The target was the Schistosoma CST complex subunit TEN1, or possibly one domain of it: MPRNAEVHICHGKYLVAGICKNRKFRLVGLQEQLSKEGHTPYLHDTSDLYEVTEIKVNEEVVHQCKVTDFQFGGDGELDPLCKIIVDKVNTAY

The starting binder was an antibody Fv, made of heavy-chain and light-chain variable domains: VH: EVQLVESGGGLVQPGGSLRLSCAASEIIEGRYQMRWVRQAPGKGLEWVSDILSAHLKYYADSVKGRFSISRDNSKNTMYLQMSDLRAEDTAVYYCARNELDEYVESFVWGQGTTVTVSS VL: DIQMTQSPASLSASVGDRVTISCQASQDISDYLNWYQHKPGRAPKLLIFDADFLETGVPSRFSGSGSGTHFTLTISSLQPEDIATYYCLQDYQQPYTFGGGTKVEIK

Residues are numbered sequentially along each chain. The site on the target combined a hydrophobic patch, including Val16, Ile19, Phe25 and Phe72, with basic Lys21, Arg23, Lys24 and Arg26 and a helical face carrying Val28, Glu32 and Lys36. Heavy-chain CDR-H3 lay over the patch, CDR-H2 met the helix, and light-chain aspartates faced target Lys21 and Lys24. All structures and all effects on binding were computed rather than measured.

## Mutant 1

Against the starting design, heavy-chain L100Y/Y103F was predicted to give a better binder. Heavy-chain Tyr100 kept the leucine's contact with target Phe25 and also reached Phe72. Heavy-chain Phe103 retained target Val16 and a backbone hydrogen bond to Arg23, while trading Ala17 for packing against Tyr14, Ile19 and Arg23. Fuller aromatic coverage of the patch probably helped, and the double mutant became the incumbent, the design to be mutated next.

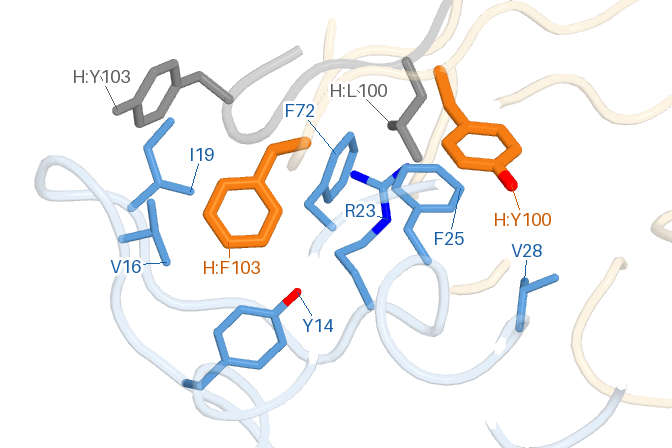
Heavy-chain L100Y/Y103F, with old side chains gray and new ones orange, beside target residues in blue, including Val16, Phe25 and Phe72. Dashes in these pictures mark polar contacts in a single prediction; the text counts only contacts that most of the models share.

## Mutant 2

Introduced into the incumbent, heavy-chain F103S with light-chain S30P/D31S impaired predicted binding. Heavy-chain Ser103 only grazed the surface that phenylalanine had covered. Light-chain Ser31 lost the salt bridge to target Lys21, while position 30 remained peripheral. Either the lost packing or the lost charge pair could account for the decline.

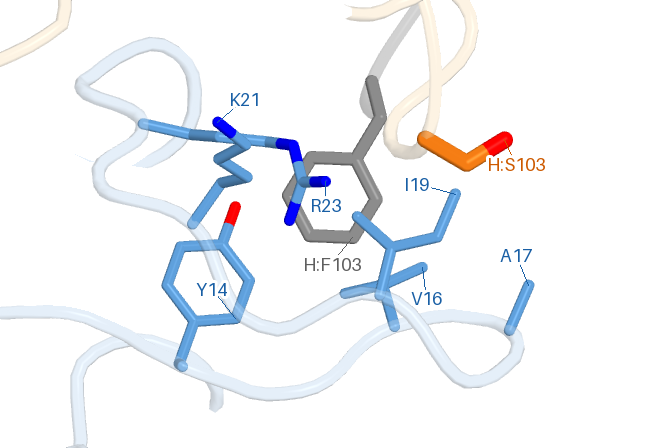
Heavy-chain F103S beside target Tyr14, Val16, Ile19 and Arg23.

## Mutant 3

The computed verdict on heavy-chain F103S with light-chain D50Y was detrimental. Light-chain Tyr50 still lay against target Lys21 and Arg23, but lacked the aspartate's backbone hydrogen bond to the former and salt bridge to the latter. Heavy-chain Ser103 again gave up the ring's packing, and its presence in two poorer mutants suggested that a small polar residue did not suit the patch.

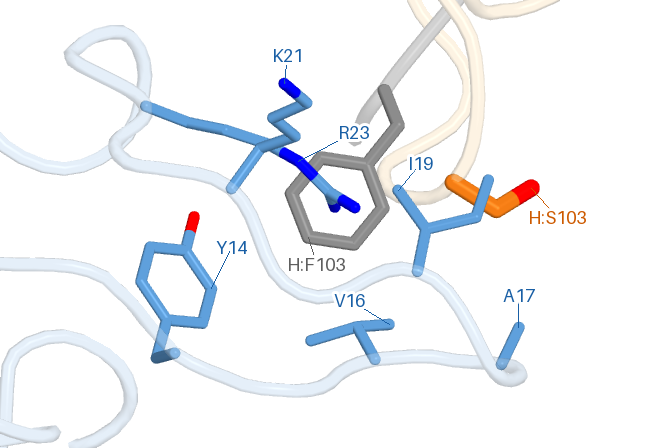
Heavy-chain F103S with target Val16, Ala17, Ile19 and Lys21.

## Mutant 4

With heavy-chain R31M/L56F/E102F, the Fv was predicted to bind far worse. It could not be placed reliably, so only the old contacts offered clues. Heavy-chain Arg31 had touched target Phe72, and heavy-chain Leu56 had rested on target Gln31 and Glu32. Heavy-chain Glu102 had formed a hydrogen bond to target Tyr14 and a salt bridge to Arg26, neither of which a phenylalanine side chain could supply.

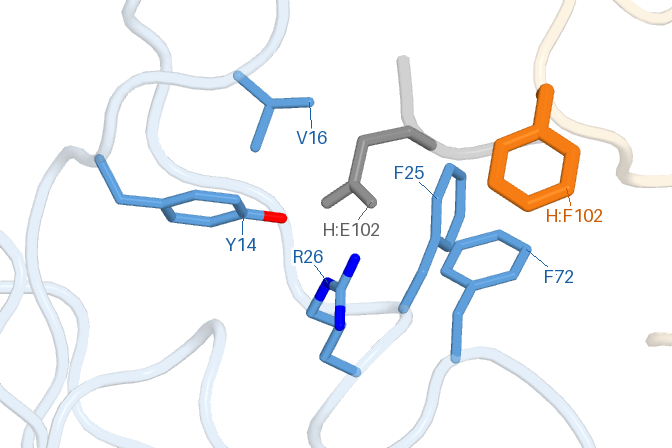
Heavy-chain E102F, overlaid on the incumbent's pose, near target Tyr14, Arg26 and Phe72.

## Mutant 5

Carrying heavy-chain S53D and light-chain F53Y, the Fv ranked far below the incumbent in predicted binding, and its position was uncertain. Heavy-chain Ser53 had hydrogen-bonded to target Glu32, which an aspartate would plausibly repel. Light-chain Phe53 had packed against target Ile19 and Lys21, where an added hydroxyl may also have carried a cost.

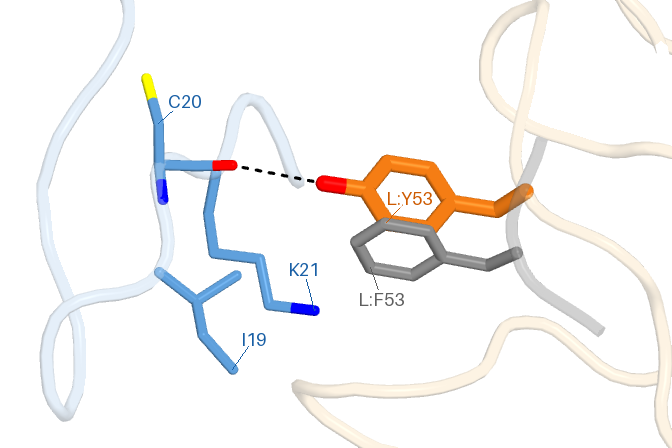
Light-chain F53Y beside target Ile19, Cys20 and Lys21.

## Mutant 6

Heavy-chain L52Y with light-chain Y32L brought essentially no predicted change, and the incumbent stayed. Heavy-chain Tyr52 met target Val28 as leucine had. Light-chain Leu32 lost the tyrosine's hydrogen bonds to target Asp45 and the Asn22 backbone, along with packing against Lys24. Either those contacts contributed little or the heavy-chain mutation offset their loss.

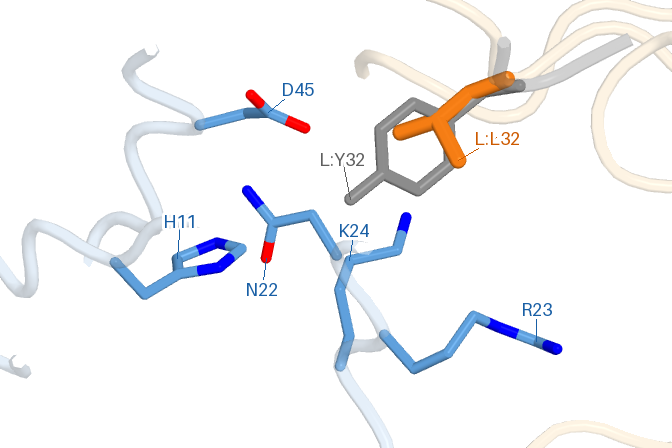
Light-chain Y32L near target Asn22, Lys24 and Asp45.

## Mutant 7

Against the incumbent, heavy-chain S53G/D101N/V104E was predicted to leave a much poorer binder, with no dependable model of the complex. Glycine removed the side chain that had engaged target Glu32 and may have loosened CDR-H2. Heavy-chain Asp101 and Val104 had only brushed the target, so their contacts did little to explain so large a decline.

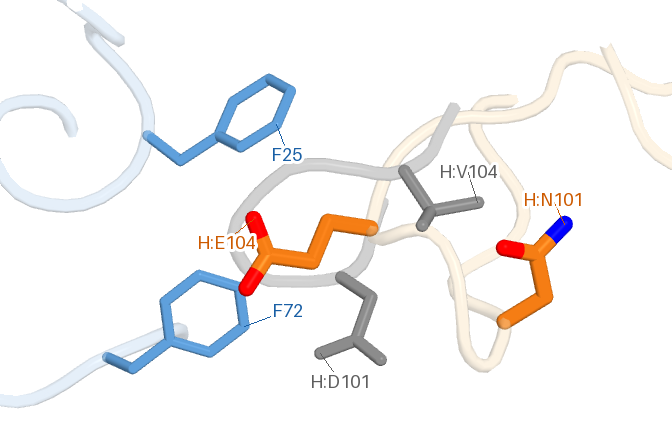
Heavy-chain D101N/V104E, overlaid on the incumbent's pose, with target Phe25 and Phe72.

## Mutant 8

Swapped into the incumbent, heavy-chain A54S/E102D/E105D severely impaired computed binding and left the complex ill defined. Heavy-chain Ala54 had made little contact, but heavy-chain Glu102 and Glu105 had paired with target Arg26 and Arg23, respectively, and packed against the patch. Aspartate preserves the charge but is one methylene shorter, so reach may have mattered as well as charge.

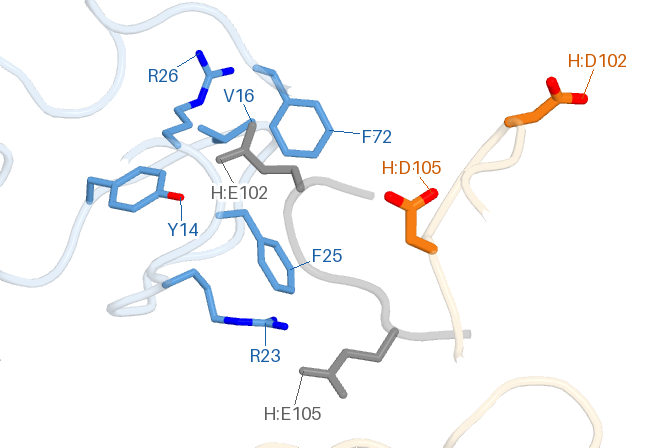
Heavy-chain E102D/E105D, overlaid on the incumbent's pose, near target Arg23, Phe25 and Arg26.

## Mutant 9

Heavy-chain H55Y with light-chain F49W was judged detrimental to predicted binding. Heavy-chain Tyr55 kept the packing against target Glu32, Ser35 and Lys36 and the backbone hydrogen bond, but lost histidine's additional hydrogen bond to Glu32. In the light-chain framework, Trp49 gained contact with target Arg23, while neighbouring light-chain Asp50 stopped packing against target Lys21. The larger rings apparently did not repay these losses.

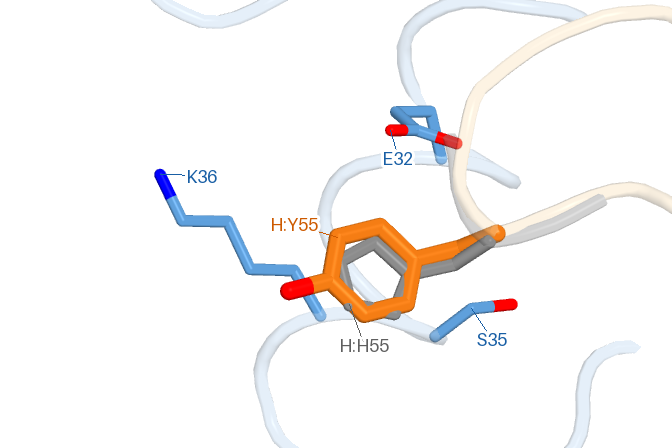
Heavy-chain H55Y beside target Glu32, Ser35 and Lys36.

## Mutant 10

For heavy-chain L56F/Y100W with light-chain Y92D, modelled binding was far worse, and no trustworthy arrangement emerged. Bulkier rings may have crowded the spaces that heavy-chain Leu56 filled at the target helix and heavy-chain Tyr100 filled at target Phe25 and Phe72. Light-chain Tyr92 had made only marginal contact, though its replacement could have put a like charge near target Asp45.

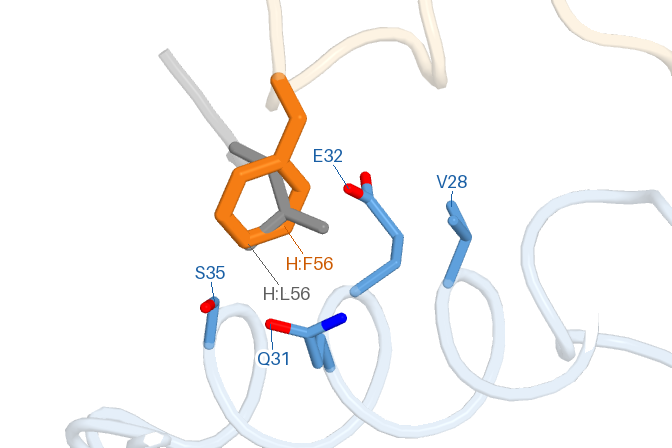
Heavy-chain L56F near target Val28, Gln31, Glu32 and Ser35.

## Mutant 11

With heavy-chain L52Y/A54K/Y100L, the binder was expected to rank below the incumbent. Heavy-chain Tyr52 and Lys54 made much the same contacts as their predecessors, whereas restoring heavy-chain Leu100 gave up target Phe72. Heavy-chain Glu105 also lost target Phe25, and light-chain Asp31 lost its salt bridge to target Lys21. The reversion was the likeliest cause, although it was not tested alone.

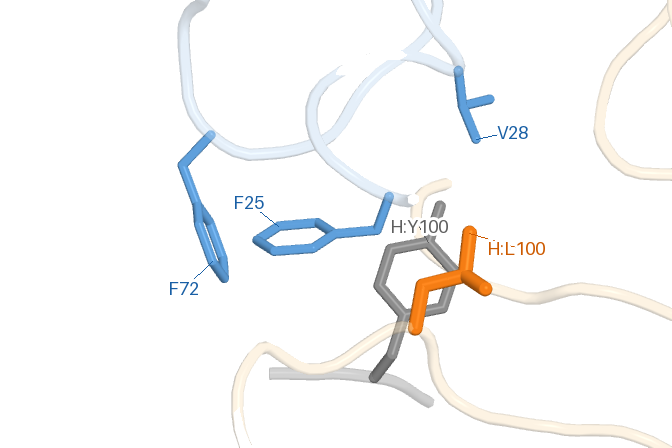
Heavy-chain Y100L beside target Phe25, Val28 and Phe72.

## Mutant 12

Heavy-chain L56Y with light-chain Y32H/F53A was a large predicted regression, without a reliable bound structure. Alanine removed the light-chain ring that had covered target Ile19 and Lys21, and an aromatic residue again replaced heavy-chain Leu56 against the helix. Both seemed stronger suspects than light-chain His32, since mutant 6 had tolerated losing that tyrosine.

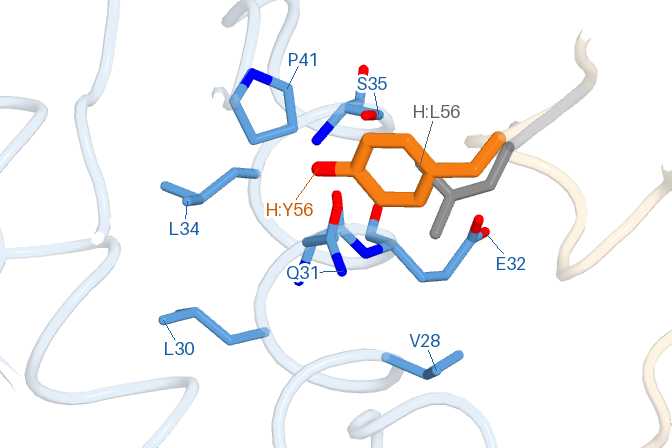
Heavy-chain L56Y, overlaid on the incumbent's pose, near target Val28, Gln31 and Glu32.

## Mutant 13

Against the incumbent, heavy-chain L52Y/D101S/V104E was predicted to make a better binder, and it was carried forward. Heavy-chain Tyr52 now reached target Phe25 as well as Val28. Heavy-chain Ser101 scarcely met the target, and Glu104 beside it had no consistent partner. Elsewhere, heavy-chain Leu56 gained a backbone hydrogen bond to target Glu32 and light-chain Asp91 a salt bridge to target Lys24, although heavy-chain Glu102 lost some packing. Because L52Y and V104E had both appeared in discarded mutants, the benefit may have depended on the combination or on Ser101 reshaping the loop.

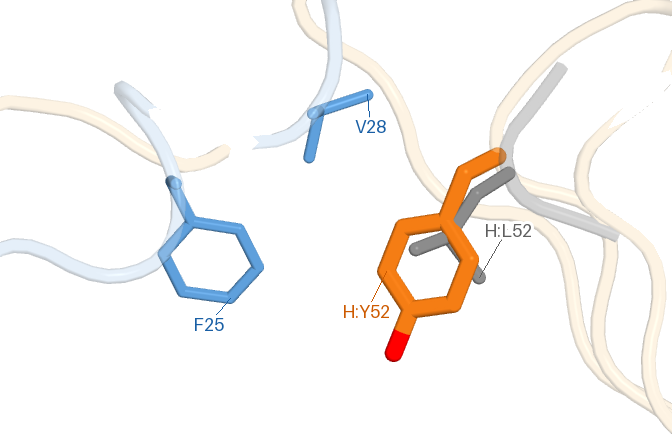
Heavy-chain L52Y beside target Phe25 and Val28.

## Mutant 14

Placed in the new incumbent, heavy-chain H55E/L56T with light-chain D91W greatly weakened predicted binding, leaving the new contacts unresolved. Heavy-chain His55 had hydrogen-bonded to target Glu32, which glutamate would tend to repel, and threonine offered less nonpolar surface to target Val28 and Gln31. Tryptophan could not replace the light-chain salt bridge to target Lys24. Any of these could have contributed.

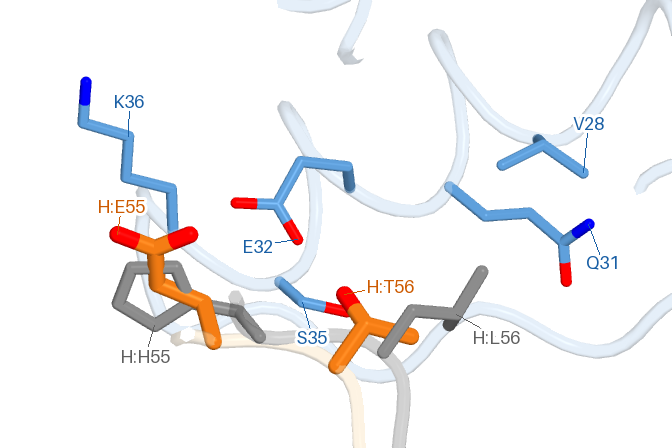
Heavy-chain H55E/L56T, overlaid on the incumbent's pose, with target Gln31, Glu32 and Lys36.

## Mutant 15

The computed verdict on heavy-chain Y52L/N98L/E102Y was strongly detrimental, with no convincing placement of the Fv. The mutations removed the ring that met target Phe25 and Val28, changed the peripheral heavy-chain Asn98, and eliminated the charge paired with target Arg26. The last loss fitted the earlier signs that heavy-chain Glu102 was hard to replace.

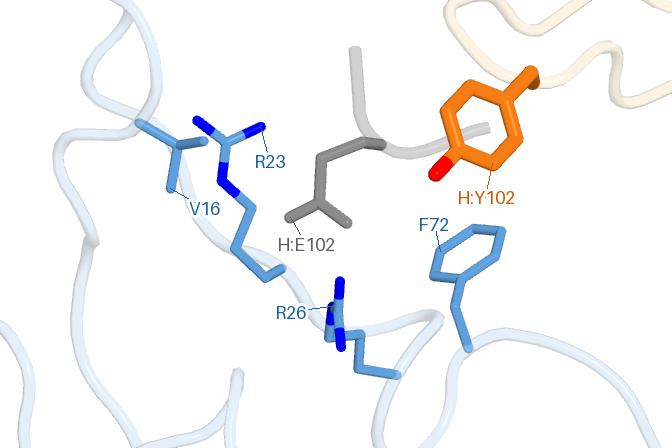
Heavy-chain E102Y, overlaid on the incumbent's pose, near target Val16, Arg23 and Arg26.

## Mutant 16

With heavy-chain H55K/E102N and light-chain S30E, the Fv was predicted to bind far worse, and its orientation was uncertain. Heavy-chain Asn102 could not form a salt bridge to target Arg26. Heavy-chain Lys55 might have complemented target Glu32, but would also have lain near target Lys36 and lacked histidine's compact ring. Light-chain Ser30 had been at the fringe of the interface.

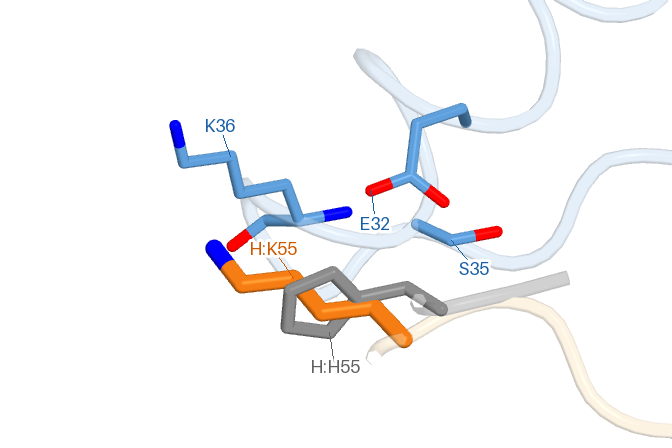
Heavy-chain H55K, overlaid on the incumbent's pose, beside target Glu32, Ser35 and Lys36.

## Mutant 17

With heavy-chain S53A/A54K and light-chain D50R, the Fv ranked above the incumbent in predicted binding and replaced it. Heavy-chain Ala53 and Lys54 both made backbone hydrogen bonds to target Glu32, and the alanine also packed against target Asp75, so the serine hydroxyl appeared dispensable. Light-chain Arg50 exchanged a salt bridge to target Lys21 for a hydrogen bond to the target Asn22 backbone. This put like charges close together, perhaps eased by a renewed salt bridge from light-chain Asp31 to the same lysine. The gains apparently outweighed some lost packing by heavy-chain His55, Leu56 and Phe103.

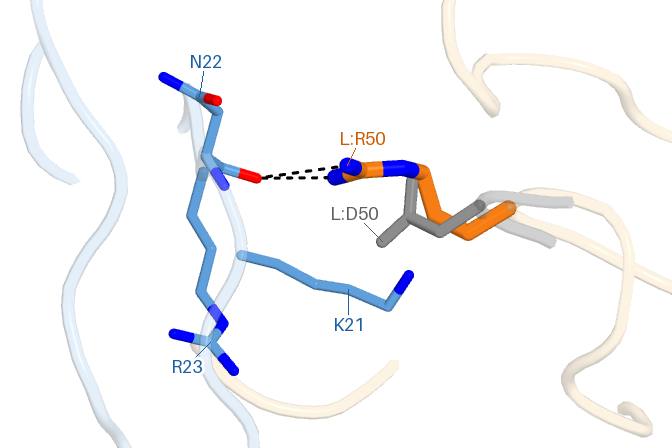
Light-chain D50R beside target Lys21, Asn22 and Arg23.

## The resulting design

Mutant 17 was the best design overall and was predicted to bind far better than the start. It carried heavy-chain L52Y/S53A/A54K/L100Y/D101S/Y103F/V104E and light-chain D50R.

Its sequence was: VH: EVQLVESGGGLVQPGGSLRLSCAASEIIEGRYQMRWVRQAPGKGLEWVSDIYAKHLKYYADSVKGRFSISRDNSKNTMYLQMSDLRAEDTAVYYCARNEYSEFEESFVWGQGTTVTVSS VL: DIQMTQSPASLSASVGDRVTISCQASQDISDYLNWYQHKPGRAPKLLIFRADFLETGVPSRFSGSGSGTHFTLTISSLQPEDIATYYCLQDYQQPYTFGGGTKVEIK

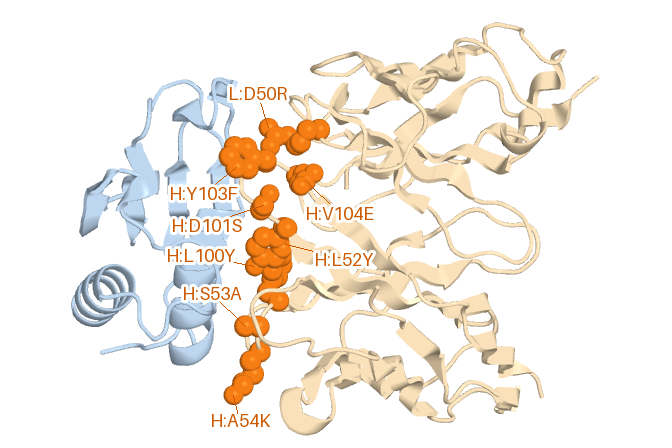
The whole final complex, with the target pale blue, the binder pale orange and side chains that differ from the start as orange spheres.

Because every mutant combined mutations, the preferences at single positions remained inferences. In CDR-H3, the predictions favored aromatic residues over the hydrophobic patch: heavy-chain Tyr100 against target Phe25 and Phe72, and heavy-chain Phe103 against target Val16 and Ala17. Between them, heavy-chain Glu102 supplied the charge and length to reach target Arg26 and Tyr14. Every mutant that replaced it fared far worse.

At the target helix, the predictions favored backbone hydrogen bonds between CDR-H2 and target Glu32, with heavy-chain Tyr52 on target Val28, a small alanine or serine at heavy-chain position 53, and His55 and Leu56 retained. In the light chain, they favored Phe53 against target Ile19, and Asp31 and Asp91 opposite target Lys21 and Lys24. Light-chain positions 32 and 50 appeared more adaptable.

The predictions argued against acids at heavy-chain positions 53 and 55, glycine at 53, aromatic residues or threonine at 56, leucine or tryptophan at 100, and serine at 103. Even shortening the CDR-H3 glutamates at 102 and 105 to aspartate was best avoided.